The target is a thioredoxin from Bacteroidota, possibly one domain of a longer protein. Its sequence is: MQNVFSYADFSQKMEGHDRVALLIHNPENEFSRCAFRSITEALHLSQTISVFIADVSQVRDIHSVYRIENEPSLLLFVKGELVNVVEGCHESDYFKAMMDHGLSGKN

The site is an exposed stretch of β-strand flanked by helices and loops. A helical minibinder of 93 residues lies against it, starting from this sequence: NAQAALLAQLAEAAASRLRIVQRVERGIAAGEGLTERQLANAESVLDSYLGLQEFILSSLPPTRENRRRLRRIKRQYRRYKRRIRRARRRAAQ

A model of the two together, with the target as the first chain:
């Protein structure tokens, strides 16, 4: 996963990719660490999506843009447009399914 | 079987999108000051919800029941779309 340091940084990095995920991560939150591990495992099962990470200790301007109320949140984008938000920790196959099929229906 | 598992995953992906839209709609109804950008993002999720549901139903036999389901989904979509677009107009001025 690649770090982003602001909304502007994420917006720029996202432009080069057709399908993007952004994890809003709080390393001090147990559920966020749980989701980080499960998403990391899901990426070993699927290799078709670019995943970025925003560490809330370093990045504070993304929450309001996407109305993020909780960490963890996994935001899914197709061609720069938001298609889903997955909140909380889940099993790796749930995250894999969301990433595989959370992108369906825009194209 | 593999087809049933795929359809279940697709249905859950659609349900996940709808939950996001419903939360925003409740915020609109409660008078929350959502920004135009936040509402535009919700509209994008709503559009992706319809697209996914159309894909799912196009993969099923065109029975009367399945056609009725799609019509209900389209009515729901139009209702949410009108509310979100009205809220966007208010947020813009």
């Amino acid at each position: 996963m690649q770090n982003v340091f602001s909304y502007a940084d994420f917006s720029q990095k996202m432009e080069g990719h057709d399908r993007v995920a952004l994890l809003i991560h709080n390393p001090e939150n147990e559920f966020s660490r749980c989701a980080f591990r499960s998403i990391t495992e899901a990426l070993h099962l699927s290799q078709t999506i670019s995943v970025f990470i925003a560490d809330v200790s370093q990045v504070r301007d993304i929450h309001s843009v996407y109305r993020i109320e909780n960490e963890p949140s996994l935001l899914l984008f197709v061609k720069g447009e938001l298609v889903n938000v997955v909140e909380g920790c889940h099993e790796s196959d749930y995250f894999k399914a969301m990433m595989d099929h959370g992108l369906s229906g825009k194209n | 079987n593999a087809q049933a598992a795929l359809l279940a995953q697709l249905a859950e992906a659609a349900a996940s999108r709808l939950r996001i839209v419903q939360r925003v709609e409740r915020g609109i109804a409660a008078g929350e000051g959502l920004t135009e950008r936040q509402l535009a993002n919700a509209e994008s999720v709503l559009d992706s919800y319809l697209g996914l549901q159309e894909f799912i139903l196009s993969s099923l036999p065109p029975t009367r029941e399945n056609r009725r389901r799609l019509r209900r989904i389209k009515r729901q979509y139009r209702r949410y779309k009108r509310r979100i677009r009205r809220a966007r107009r208010r947020a813009a001025q």

Every structure here is a model, and every effect on binding is calculated rather than measured. Mutations are always in the binder, and the residues they touch belong to the target.

Design 1 is S16→R/R37→A/Q38→S. S16 hydrogen-bonds to N84, R37 rests on V65, and Q38 bonds to the S64 backbone and leans on R67. The predicted effect is strongly negative. No reliable pose emerges. Shortening two side chains probably strips away contact, and arginine may crowd the strand.

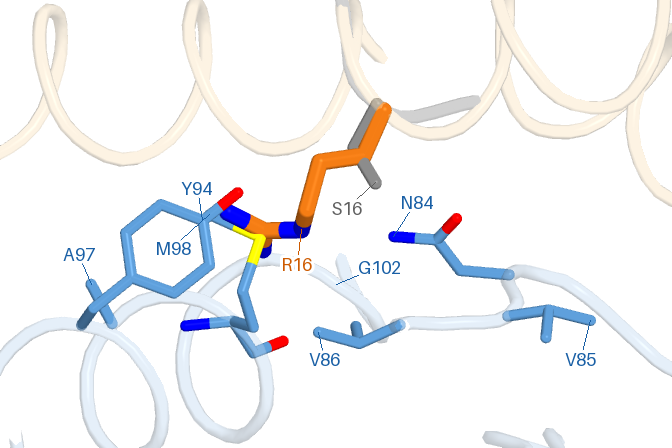
S16→R overlaid on the earlier pose near N84, V86 and Y94, with the old side chain gray, the new one orange and target residues blue. Only one of the repeated predictions is pictured each time, with dashes for its possible hydrogen bonds; the text goes by what most predictions agree on, which may be fewer bonds.

Design 2 makes I20→Y/L34→Q/V45→T, where I20 lies against V85, L34 against R67, and V45 against L82 and V83. It comes out far behind the start in the prediction. Its placement is uncertain. All three replacements add polarity, which may be costly against the strand's hydrophobic side chains.

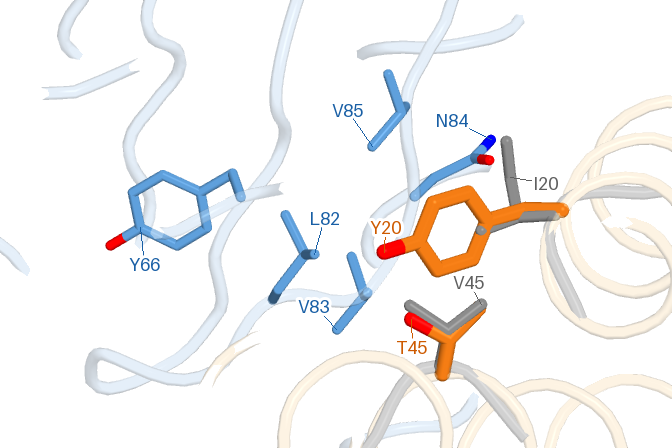
V45→T and I20→Y overlaid on the earlier pose, with Y66, L82, V83 and V85.

Design 3 is I20→W/G27→A. I20 touches V85, while G27 has no steady partner. This is a better predicted binder and becomes the running best. W20 covers both L82 and V85, and A27 just grazes R67. Elsewhere, binder R17 gains a bond to the L103 backbone, while binder S44 and L52 lose K106 and S104, respectively. The broad indole plausibly buries more hydrophobic surface, though alanine may also steady the first helix.

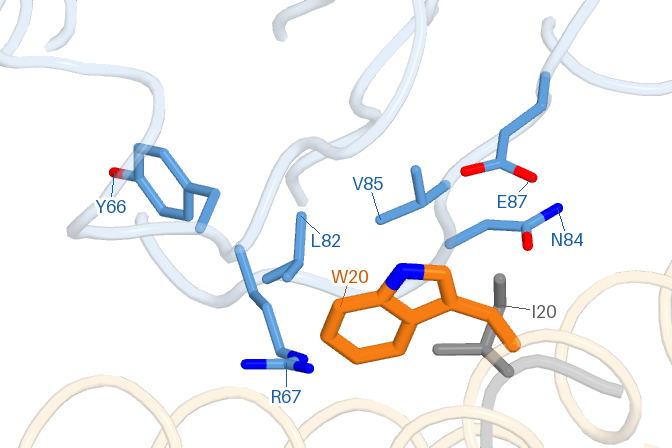
I20→W beside Y66, R67, L82 and V85.

Design 4 adds R17→Q/V21→I/A30→Q. R17 bonds to the backbones of V83 and L103 and lies on N84; the other two make no lasting contact. The predicted effect is positive, and these mutations join the running best. Q17 keeps the V83 bond and N84 packing, and the binder backbone at 13 and 17 now bonds to N84. Binder L6 reaches H101, while binder S48 loses its bond to V83. The shorter, neutral glutamine may seat the helix better on the strand, but I21 and Q30, still without partners, could contribute indirectly.

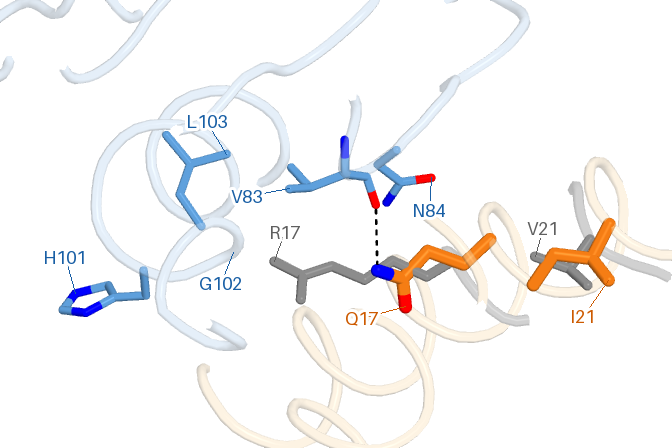
R17→Q and V21→I, with V83, N84, H101 and L103.

Design 5 is L6→M/Q17→F. L6 rests on H101, and Q17 engages V83 and N84. It is a much poorer predicted binder than the running best. The model cannot place it with confidence. Phenylalanine has no donor for the V83 backbone, a likely part of the cost.

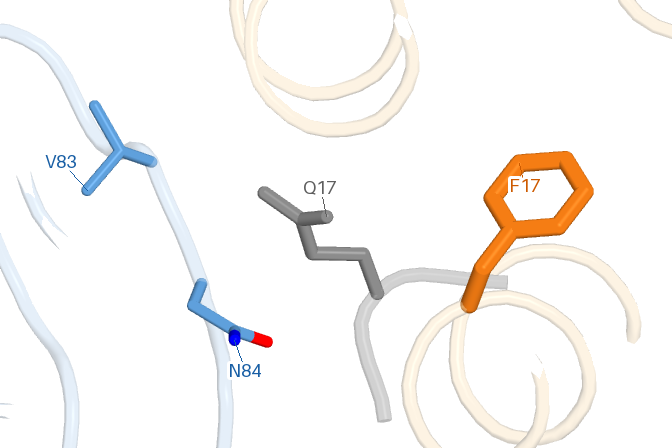
Q17→F overlaid on the earlier pose beside V83 and N84.

Design 6, Q17→Y/E32→A/V45→S, alters Q17 at V83 and N84, the salt bridge from E32 to R67, and the packing of V45 on L82 and V83. In the prediction it falls far behind, with no dependable pose. Tyrosine's hydroxyl may be poorly placed to replace the amide, and the other mutations remove a charge and hydrophobic bulk.

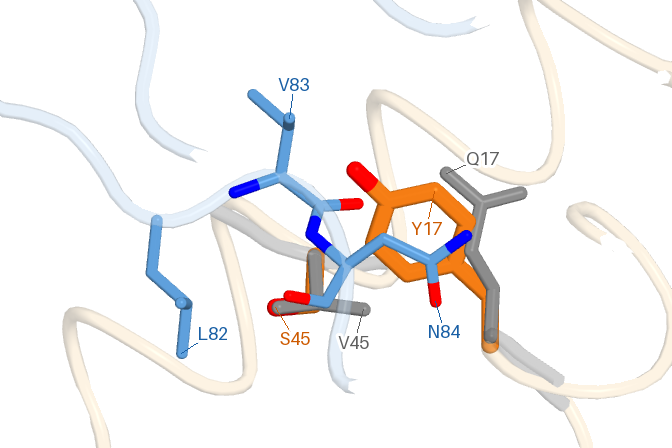
Q17→Y and V45→S overlaid on the earlier pose, with L82, V83 and N84.

Design 7 pairs L6→A/V45→T, at the contacts with H101 and with L82 and V83. The predicted effect is sharply negative. The complex is left unresolved. Threonine has nearly valine's shape, so its hydroxyl may be unwelcome here, although the shortened side chain at 6 could also be responsible.

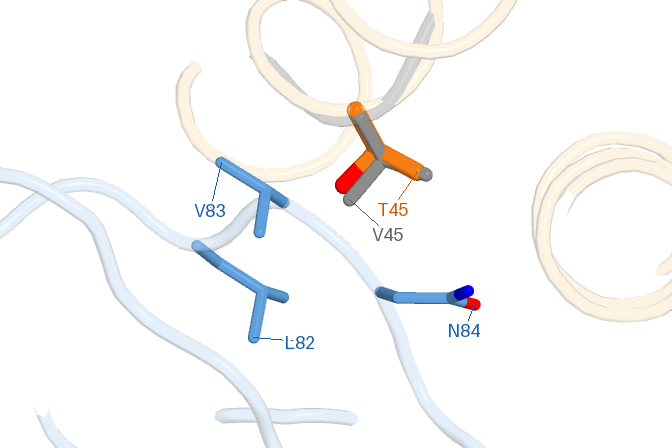
V45→T overlaid on the earlier pose against L82, V83 and N84.

Design 8 is E12→V/S16→M/R23→M. In the running best, E12 lies on Y94 and S16 on V86, while R23 bonds to the R67 backbone and forms salt bridges with E69 and E87. The variant is a far poorer predicted binder and finds no convincing placement. Methionine at 23 cannot pair with those acids, and at 16 it may be too large.

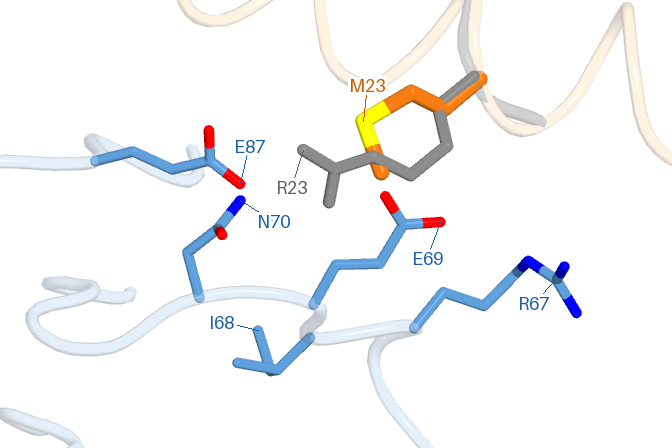
R23→M overlaid on the earlier pose among R67, E69 and E87.

Design 9 makes Q9→Y/A27→D. Q9 sits against Y94 and A97, and A27 skims R67. It comes out about level in the prediction, so neither mutation is kept. Y9 retains its neighbors, adds D93 and hydrogen-bonds to E91. D27 pairs with R67, which binder W20 now also touches, but binder E32 loses its own bridge to it. One ion pair seems to replace another; why the added contacts bring no gain is unclear.

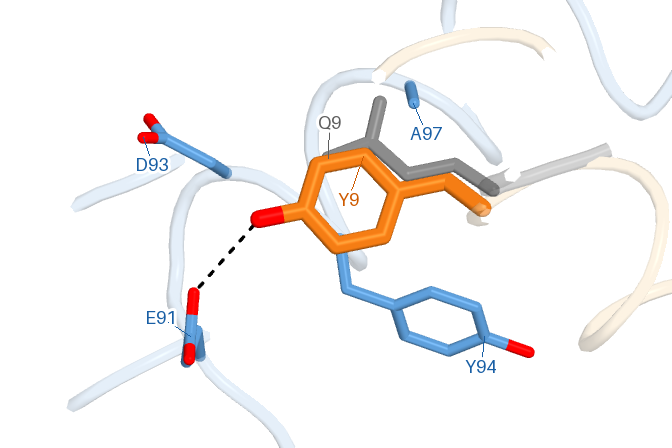
Q9→Y with E91, D93, Y94 and A97.

Design 10 is Q17→F/R23→A/S48→A. Q17 holds V83 and N84, R23 engages R67, E69 and E87, and S48 touches V83. The predicted effect is heavily negative. No trustworthy pose remains, plausibly because the polar side chains at 17 and 23 are removed together.

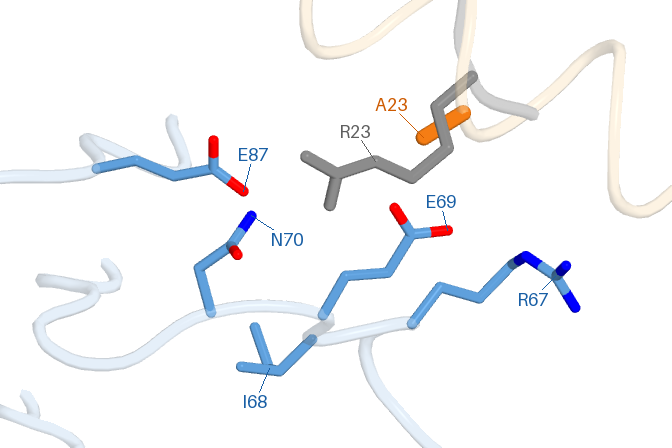
R23→A overlaid on the earlier pose near R67, E69 and E87.

Design 11 combines L6→M/V45→A, again at the H101 contact and the L82 and V83 patch. It finishes far behind in the prediction. M6 still rests on H101, but A45 leaves the strand and only brushes H90. The binder backbone at 13 and 17 loses its bonds to N84, and packing on Y94 passes from binder E12 to A13. The binder appears to shift, perhaps because alanine is too small to hold the patch.

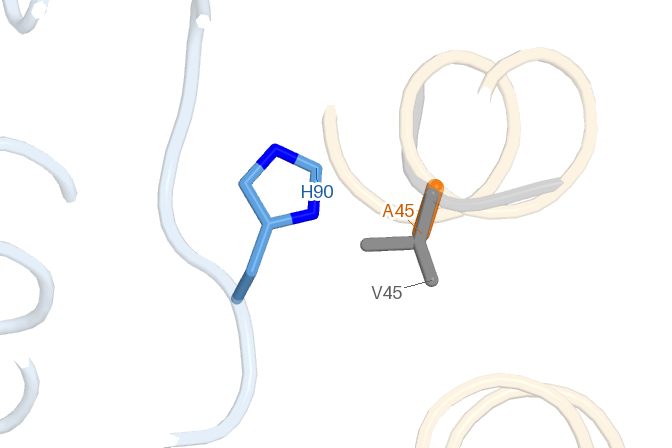
V45→A near H90, with the old binder overlaid on the new pose.

Design 12 is S16→Y/R23→H/N41→V. S16 touches V86, R23 reaches the R67 backbone and both acids, and N41 bonds to the V65 backbone while lying on Y66 and L82. This is a much poorer predicted binder, with a doubtful pose. Histidine is shorter than arginine and mostly neutral, valine's side chain cannot hydrogen-bond, and tyrosine may not fit.

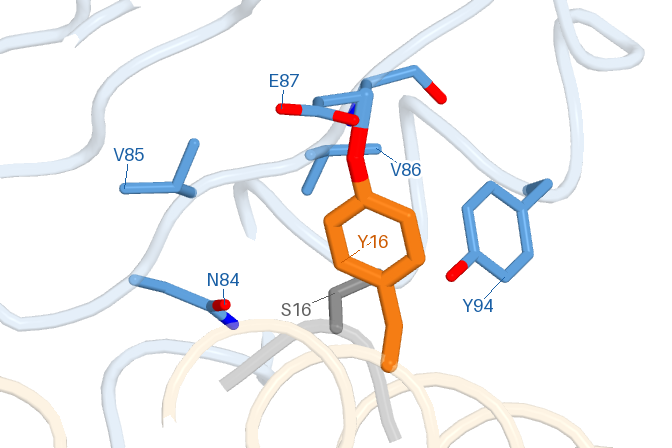
S16→Y with N84, V86, E87 and Y94.

Design 13 makes Q17→S/L34→Q. Q17 meets V83 and N84, whereas L34 now hardly reaches R67. The predicted effect is large and negative. The binder has no settled position. Since L34 is peripheral, the likelier cause is that serine is too short to reach the V83 backbone.

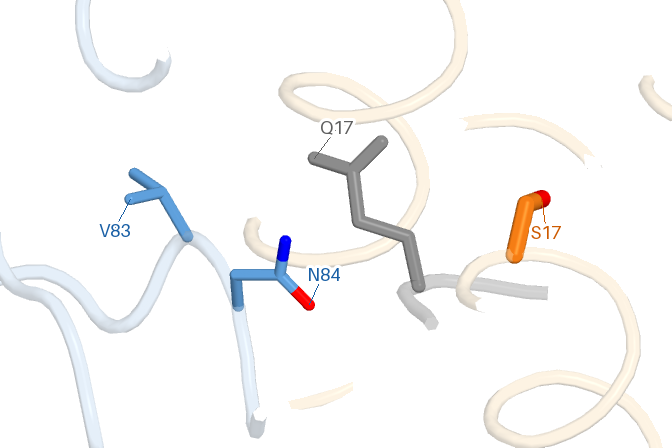
Q17→S overlaid on the earlier pose next to V83 and N84.

Design 14 is E12→D/A13→L. E12 lies on Y94, and A13 rests on M98 while its backbone bonds to N84 and Y94. The predicted effect is roughly neutral, and the running best stands. D12 stays on Y94. L13 keeps the N84 bond and covers Y94 and M98, but the Y94 bond goes, as does that of binder N41 to V65. There seems to be room for a larger nonpolar group, with gains and losses cancelling.

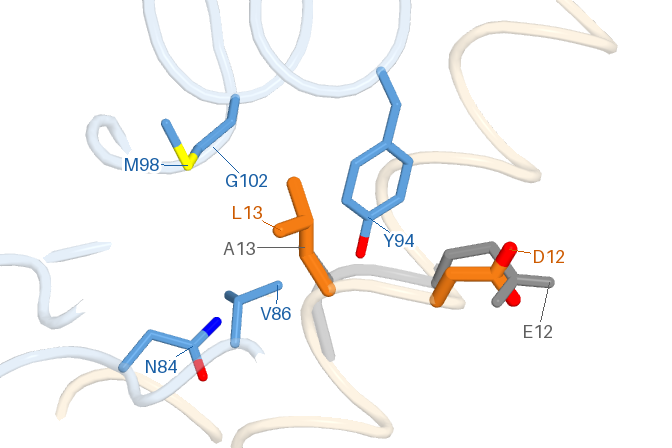
A13→L and E12→D with N84, V86, Y94 and M98.

Design 15, Q17→M/E32→Q, changes the partner of V83 and N84 and the acid paired with R67. It trails far behind in the prediction, and no pose is well supported. Both replacements roughly preserve size, which suggests that the missing amide at 17, the missing charge at 32, or both, matter.

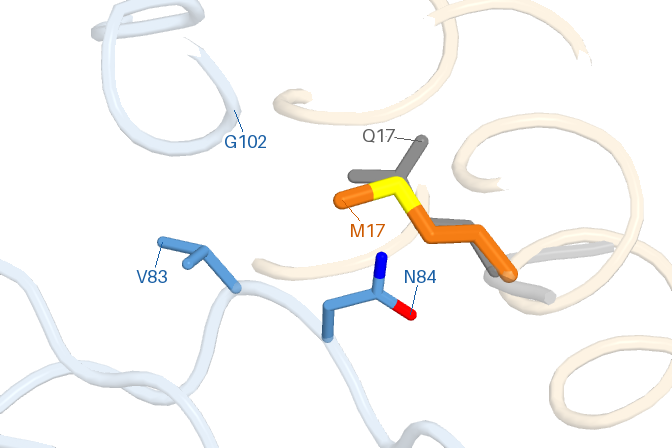
Q17→M overlaid on the earlier pose with V83, N84 and G102.

Design 16 is A13→D/L34→Y/L52→A. A13 sits by N84, Y94 and M98, while L34 and L52 merely skim R67 and G105. It is a far poorer predicted binder, without a credible pose. Burying a carboxylate against M98 is a plausible cause, though the other mutations may share in it.

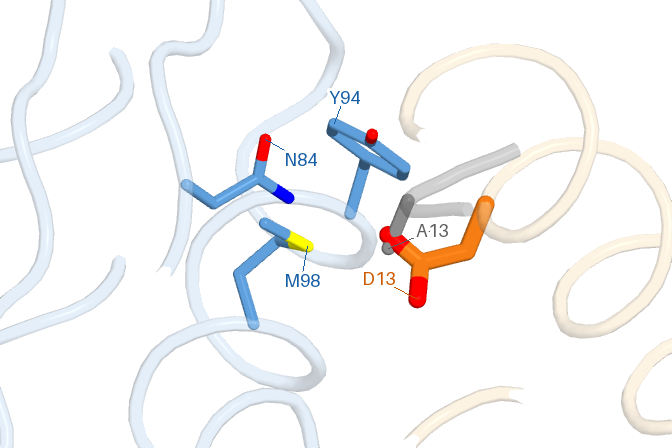
A13→D overlaid on the earlier pose among N84, Y94 and M98.

The overall best is design 4, carrying I20→W/G27→A and R17→Q/V21→I/A30→Q. It comes out far ahead of the start in the prediction, with a confidently modelled interface. Its sequence is: NAQAALLAQLAEAAASQLRWIQRVERAIAQGEGLTERQLANAESVLDSYLGLQEFILSSLPPTRENRRRLRRIKRQYRRYKRRIRRARRRAAQ

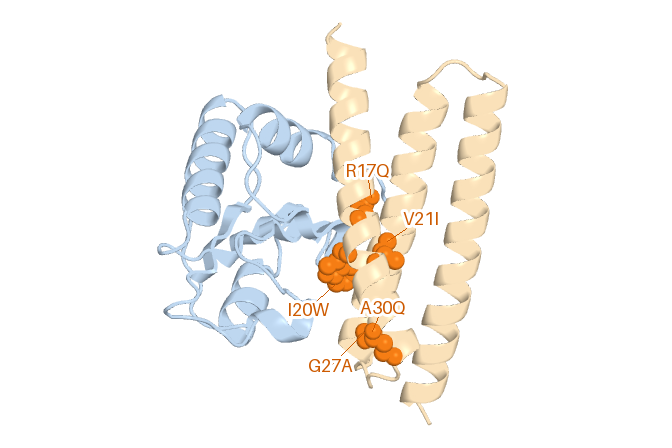
The final complex, target pale blue and binder pale orange, with side chains that differ from the start as orange spheres.

No mutation appears alone, so each preference is an inference. The predictions favor hydrophobic cover on the target's L82, V83 and V85, supplied by the binder's W20 and V45. At binder position 17 they favor a long, flexible hydrogen-bond donor for the V83 backbone, with glutamine in the best design. They also favor arginine at 23 for the target's E69 and E87, and an acid, at 32 or 27, for its R67. Binder R37, Q38 and N41 supply polar contacts around the target's Y7, S64 and V65, while binder L6, L10 and a nonpolar residue at 13 cover the target's H101 and M98. The changes to avoid, on these predictions, are smaller or polar residues at 45, aromatics, methionine or serine at 17, loss of the arginine at 23, bulk at 16 and an acid at 13.